User: The target is the archaeal thiamine biosynthesis protein ThiS: MVLVRRIGSQESQKYELSEGARIIDLLEKTEFNTETVVVRQNGKIVPEEEQLEDGDELELIPVVSGG

The starting antibody Fv, numbered sequentially along each chain, is: VH: QVQLVQSGAEVKKPGSSVKVSCKASGGISDNDVLGWVRQAPGQGLEWVGSVDAKYDIANYARKFQGRVTITADKSSNIAYMELTSLRFEDTAVYYCARWNVRRKKSDDDSDDDDFAVWGQGTTVTVSS VL: QSALTQPPSASGSPGQSVTISCTGTYNDILKNQFVSWYQQHAGKVPKLMIFEDSRRPSGVPDRFSGSKSGNTASLTVSGLQAEDEADYYCSSWDSSLNQNVFGGGTKLTVL

Predicted structure:
């Protein structure tokens, strides 16, 4: 299980993922893709190919920010 | 303990703007999302929008997009909501709220008390 | 139409249990989303009762419990007391609208 927060949202989402899942696999379960967000995994910006581990905390940072 | 204190009631004419302030005692940290929820007379709660204190990125409810600006100033510990082009249906009590978005708190559940804290509300009346 | 549907009212006698439902109008709105529950007494500010589907903030009695199955979340108030008479709102993120949403609210009456 991983926790995912859209930056600016007060609530996280939880996702169940199979072993060996990557960030791109997570994004396929959301309305986002690599053109719309940058992913921070456990405080570190990572590419979409990065593997997920159980208990990971992800932040989805909008690419087109601005108020 | 955190308290949110909002600015006083406002009476506005249609077409004008209102800016409501919300001061967070104890401060605004990088783990805070500052949000605004309104309640029209006799109606339920309606989310207006929020701003992430760390990234300074806001999200707005679709019906307010283009009319609302939400900001948080960590140096003064004040969050703001400005709503423009006011209409009669914007008459409501506007609450600020602070959500702490920290996860994986290991040993201490005391932060659960601070997960969501609400201000006292600011009545905005739009009247001609 | 609200993205989250709640019954407009619920009632129970002191000591009984009452369950308030919160159902997404879309099949999957709540599946991957945490649900929060808020209590609001008449004329008062809302208070968080449940977050992350089932967790209670400190100071909230354990007779308040939350659960979620599929696209329906539930708030159960057991050992019902007079002070539980209030409006109750569920809240969650709506990914299709890209915003937070509240249910329409449930007025709980203690008979």

Reply: All structures and binding effects here are computed predictions, and none has been tested by experiment.

User: The first step pairs heavy K54E with heavy K104Y. In CDR-H2, K54 sits near the target's like-charged R40, while K104 in CDR-H3 only grazes target E57. Is this variant worth pursuing for binding?

Reply: Yes, it is predicted to bind better, and it becomes the baseline. Heavy E54 forms a salt bridge with target R40. Heavy Y104 lies against target N42, G43 and E57, with a backbone hydrogen bond to E57. Turning repulsion into attraction and adding a broad ring could both help, though their shares can't be separated.

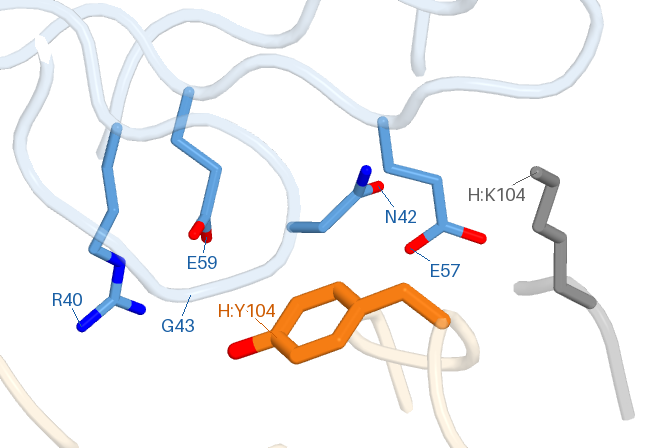
Heavy K104Y near target R40, N42, G43, E57 and E59, with the old binder laid onto the new pose, the old side chain gray, the new one orange and target residues blue. In every panel, a dashed line is a polar contact in that particular model; the text follows the consensus of the predictions, so the two can differ.

User: Heavy V101 rests against target R5 and Q10, and light N98 in CDR-L3 brushes target R6. Does heavy V101I with light N98L help or hurt?

Reply: It hurts in the prediction, so the baseline stays. Heavy I101 keeps target R5 but loses Q10, and light L98 merely skims target E31. Heavy R102 also loses its packing against target E59. The larger isoleucine may unsettle CDR-H3, but either edit could be responsible.

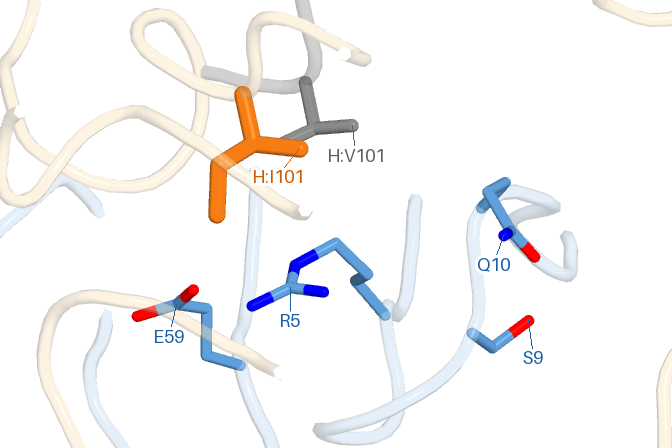
Heavy V101I with target R5, S9, Q10 and E59.

User: Heavy Y104 covers target N42, G43 and E57, and light N100 touches target Q10. Does heavy Y104R with light N100K improve binding to the target?

Reply: No, it makes predicted binding worse. Light K100 gains a salt bridge with target E11, and heavy R104 keeps the backbone bond to target E57, but the ring's packing disappears. The new charge pair apparently cannot make up for what the two edits give away.

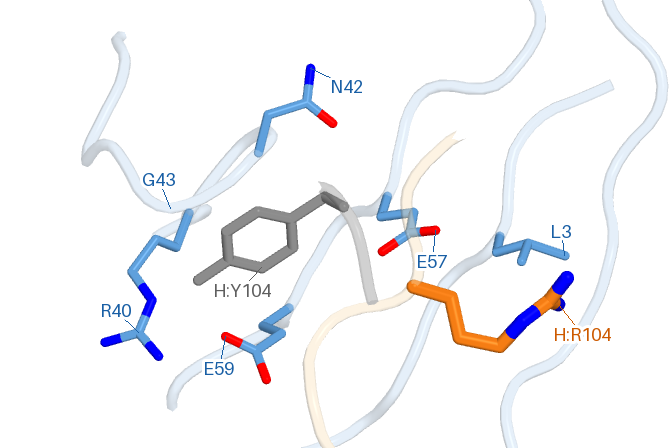
Heavy Y104R with target R40, N42, G43, E57 and E59.

User: Heavy R102 forms a salt bridge with target E59, though it lies near the target's positive R5 and R40. Light N100 still touches target Q10. Is heavy R102I with light N100R worth pursuing?

Reply: No, it is predicted to bind far worse. Light R100 hydrogen-bonds to target Q10 and pairs with E11, but heavy I102 hardly reaches the target, just grazing E57. Target E59 loses its partner and now lies near the like-charged heavy E54. That lost charge balance is a plausible cause, although neither edit is isolated.

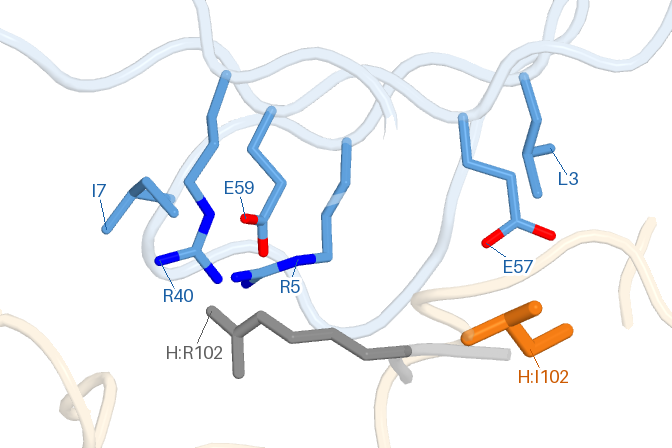
Heavy R102I with target R5, R40, E57 and E59.

User: Light N98 makes only glancing contact with target R6. Does light N98W alone help or hurt?

Reply: It hurts, according to the model. The tryptophan reaches target R6, F32 and P62, but heavy I57 loses target P62, and heavy V33 and N59 lose packing against the target's G8–S9 loop segment. The bulky ring seems to win its contacts at the heavy chain's expense.

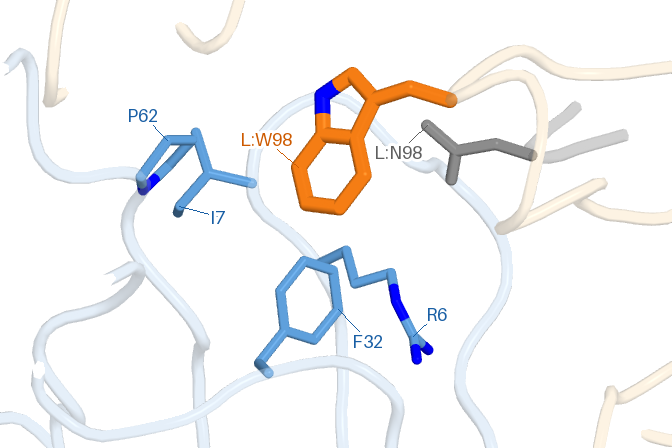
Light N98W with target R6, I7, F32 and P62.

User: Heavy F115 in CDR-H3 has no consistent contact with the target. Does heavy F115Y improve binding?

Reply: Yes, predicted binding improves, and the edit joins the baseline. The tyrosine hydrogen-bonds to target E11 and the backbone of Q10. It probably works because the added hydroxyl reaches a polar loop while the ring is preserved.

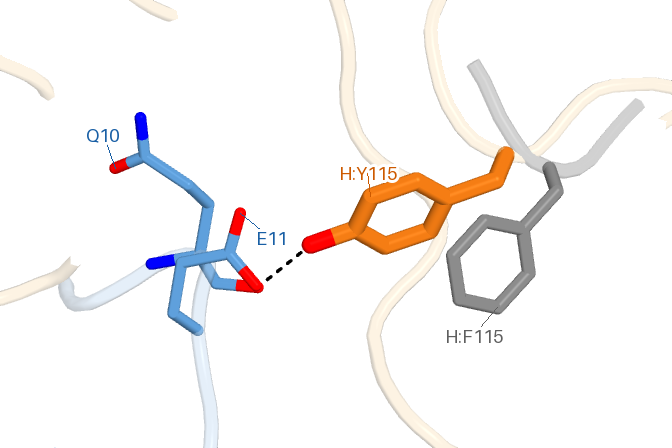
Heavy F115Y with target Q10 and E11.

User: Heavy R103 makes a backbone hydrogen bond to target E57, and heavy Y115 bonds to target Q10 and E11. Is heavy R103Y with heavy Y115F worth pursuing?

Reply: No, modelled binding is far worse. Heavy F115 gives up the hydrogen bonds, and heavy Y103 only brushes target E57. Neighboring heavy Y104 also loses its hold on target N42 and E57. Undoing the previous gain likely explains part of the drop, and disturbing this stretch of CDR-H3 may add to it.

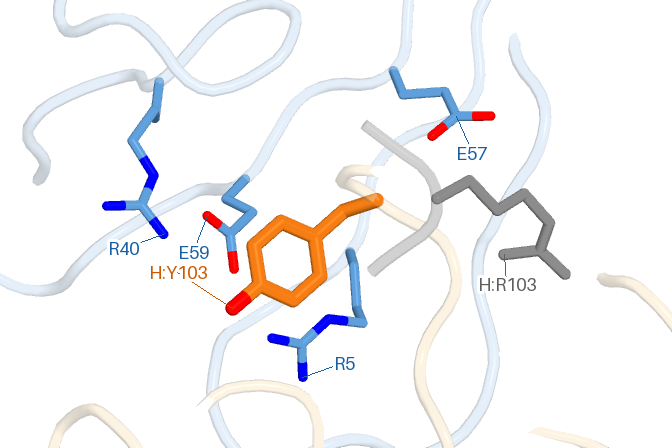
Heavy R103Y near target R5, R40, E57 and E59, with the old binder laid onto the new pose.

User: In CDR-L1, light Q33 touches target Q13. Light F34 lies against target L3, S12 and K14 and bonds backbone to backbone with S12. Does light Q33Y with light F34E help or hurt?

Reply: It hurts predicted binding badly. Light Y33 still touches target Q13. Light E34 keeps the backbone bond and target K14, but loses L3 and sits near the target's acidic E11. Repulsion there may contribute, as may the tyrosine's bulk.

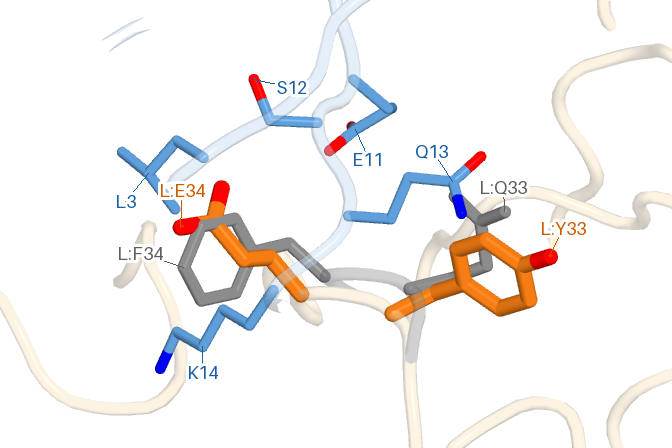
Light Q33Y and F34E with target L3, E11, S12, Q13 and K14.

User: Heavy V101 still rests against target R5 and Q10. Does heavy V101I by itself improve binding?

Reply: No, it makes predicted binding worse. Isoleucine touches the same residues, while heavy Y104 loses contact with target E59. The contacts explain little, but both steps with isoleucine suggest that the smaller valine fits better.

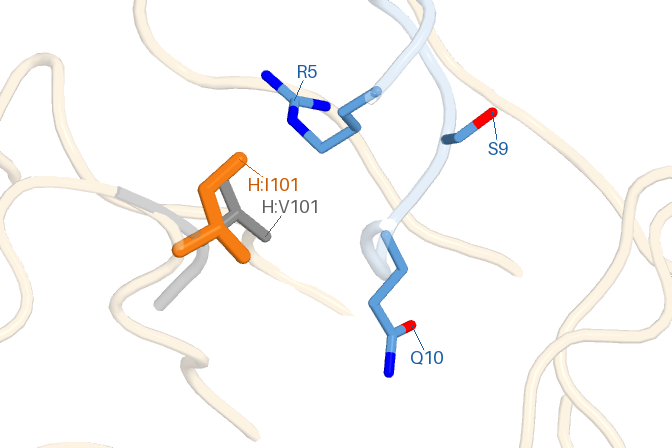
Heavy V101I with target R5, S9 and Q10.

User: Light Q33 sits against target Q13. Is the light Q33N variant worth pursuing?

Reply: No, it is expected to bind worse. Asparagine keeps that contact and adds a hydrogen bond to it, yet heavy Y55 loses packing against target R40, and heavy R103 loses its backbone bond to target E57. The shorter side chain may shift how the whole Fv sits.

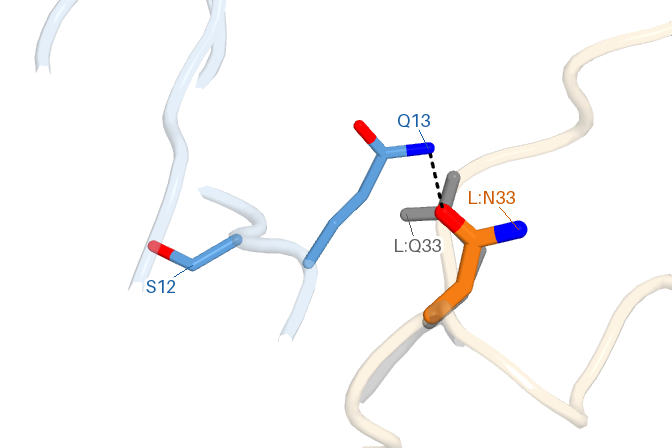
Light Q33N with target S12 and Q13.

User: Heavy D56 in CDR-H2 has no lasting contact with the target. Does heavy D56G help or hurt?

Reply: It helps in the prediction and is carried into the baseline. Glycine makes no steady contact either, but heavy N59 gains a hydrogen bond to target R6, while heavy D52 loses its salt bridge with target R5. The benefit looks indirect, perhaps because glycine allows a more comfortable turn in the loop.

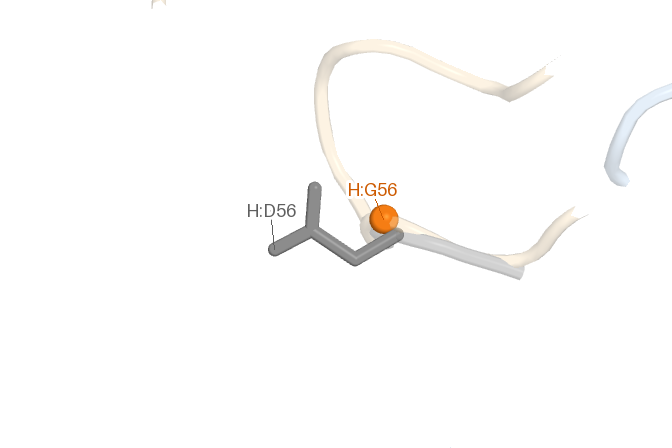
Heavy D56G, with no target residue close enough to be drawn.

User: Heavy N59 now hydrogen-bonds to target R6 and the backbone of I7. Does heavy N59L improve binding?

Reply: No, it is predicted to be roughly neutral, so the baseline keeps asparagine. Leucine nestles against target R6, G8 and S9. The salt bridge between heavy D52 and target R5 returns, while light Q33 loses hydrogen bonds. Packing and charge pairing seem to offset the missing bonds.

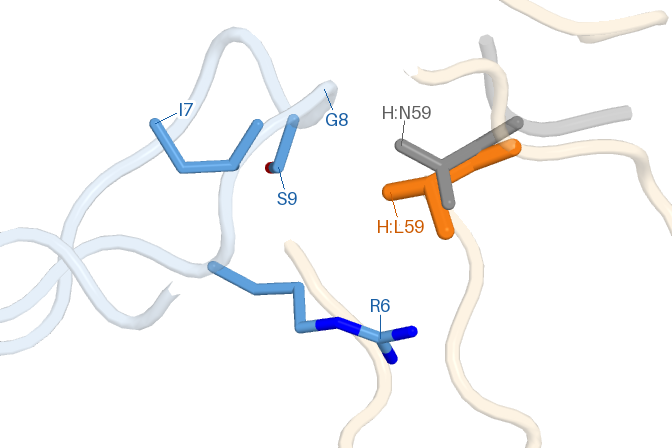
Heavy N59L with target R6, I7, G8 and S9.

User: Light F34 still contacts target L3, S12 and K14, with its backbone bond to S12. Is light F34D worth pursuing?

Reply: Not for binding, which is about unchanged in the model, so phenylalanine stays. Aspartate loses target L3 but keeps the backbone bond, adds a hydrogen bond to S12 and forms a salt bridge with K14. Polar contacts can apparently replace the ring, so losing it is unlikely to explain the whole drop with light Q33Y and F34E.

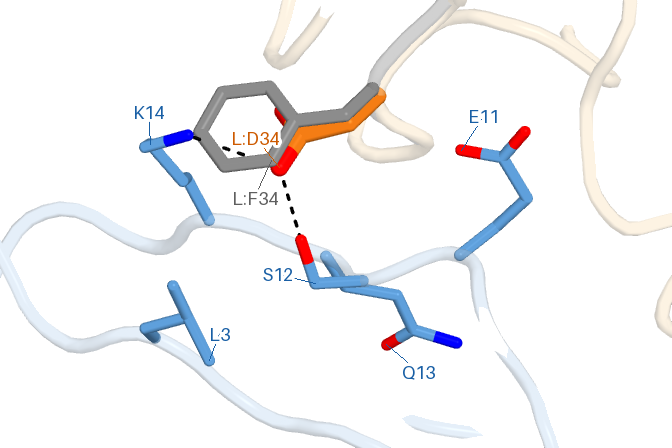
Light F34D with target L3, E11, S12, Q13 and K14.

User: Heavy R102 still pairs with target E59 near R5 and R40. Light Q33 now hydrogen-bonds to target Q13 and the backbone of E11 and S12. Does heavy R102L with light Q33Y help or hurt?

Reply: It hurts, with a large predicted loss. Heavy L102 touches target R5 and E59 but cannot form the salt bridge. Light Y33 holds target Q13 but drops the bonds to the backbone. Both positions also changed in earlier large losses, so either edit could be costly.

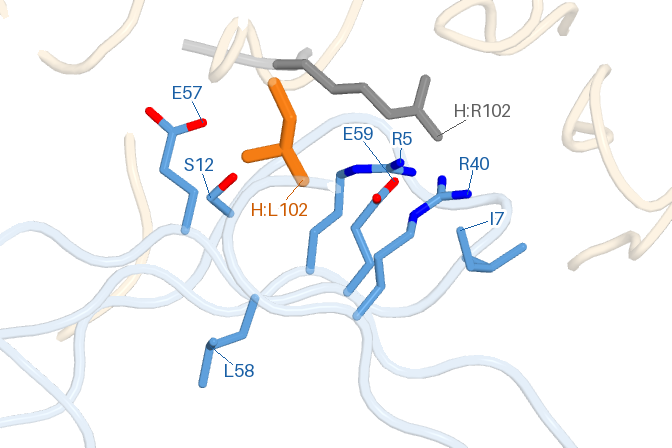
Heavy R102L with target R5, R40, E57 and E59.

User: Heavy D52 lies against target I7. Does heavy D52N improve binding?

Reply: No, it makes predicted binding far worse. Asparagine still touches target I7, but heavy R102 moves away from target R5 and R40 and loses its packing against E59. With shape nearly conserved, the missing negative charge is the likely cause. It may offset the positive charges clustered here, even without a direct salt bridge.

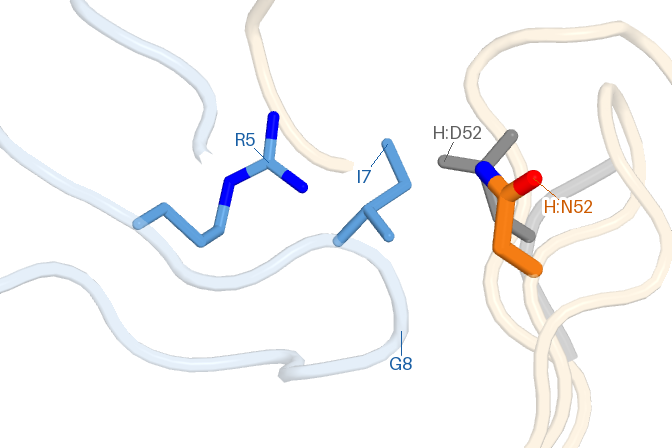
Heavy D52N with target R5, I7 and G8.

User: Heavy S50 in CDR-H2 hydrogen-bonds to the backbone of target G8, and heavy V101 contacts target R5 and Q10. Is heavy S50W with heavy V101P worth pursuing?

Reply: No, it is predicted to bind far worse. The model finds no reliable placement on the target, so new contacts can't be described. Tryptophan might crowd the target's loop, and proline might distort CDR-H3.

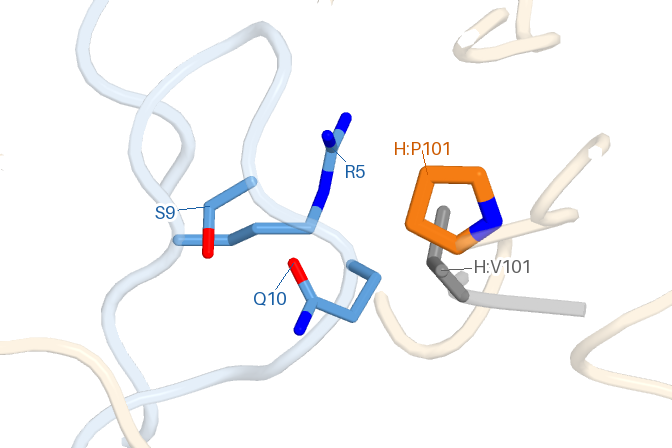
Heavy V101P with target R5, S9 and Q10.

User: Which design comes out best overall?

Reply: The one carrying heavy K54E, D56G, K104Y and F115Y, with the light chain unchanged. It has a confidently modelled interface and is predicted to bind far better than the start: VH: QVQLVQSGAEVKKPGSSVKVSCKASGGISDNDVLGWVRQAPGQGLEWVGSVDAEYGIANYARKFQGRVTITADKSSNIAYMELTSLRFEDTAVYYCARWNVRRYKSDDDSDDDDYAVWGQGTTVTVSS VL: QSALTQPPSASGSPGQSVTISCTGTYNDILKNQFVSWYQQHAGKVPKLMIFEDSRRPSGVPDRFSGSKSGNTASLTVSGLQAEDEADYYCSSWDSSLNQNVFGGGTKLTVL

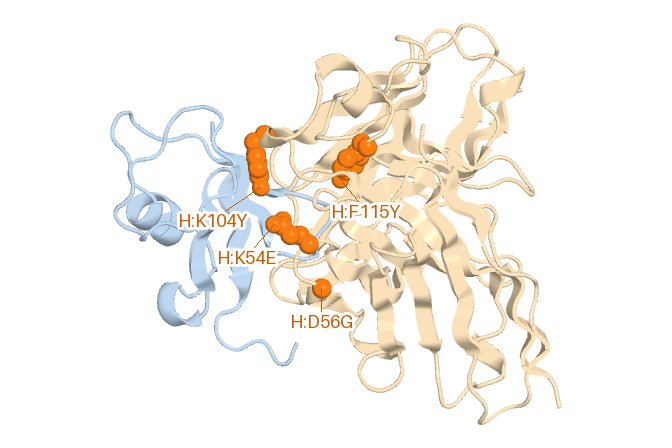
The final complex, with the target pale blue, the binder pale orange and the side chains that differ from the start as orange spheres.

User: What does this target want from a binder?

Reply: The predictions favor a snug, charge-balanced grip around the target's I7–E11 loop and neighboring strands. In CDR-H2, that means an acid at heavy 52, glycine at 56 and probably an acid at 54 facing target R40. Heavy Y55 and I57 cover target I7, and heavy S50 bonds to the backbone of target G8.

In CDR-H3, they favor compact valine at heavy 101 and tyrosine at 115, reaching the backbone of target Q10. Arginines at heavy 102 and 103 and tyrosine at 104 hold target E57 and E59, though that evidence comes from paired edits. In CDR-L1, glutamine suits light 33, and backbone bonds from light 32 and 34 secure target K14 and S12. Heavy 59 accepts asparagine or leucine, and light 34 phenylalanine or aspartate.

The predictions argue against neutralizing heavy D52, enlarging heavy V101, shortening light Q33 or putting tryptophan at light 98. Pairs that remove heavy R102, place tyrosine at light 33 or add positive charge at light 100 also fare poorly, as does heavy S50W with V101P. A new contact seems worthwhile only when the surrounding interface stays largely intact.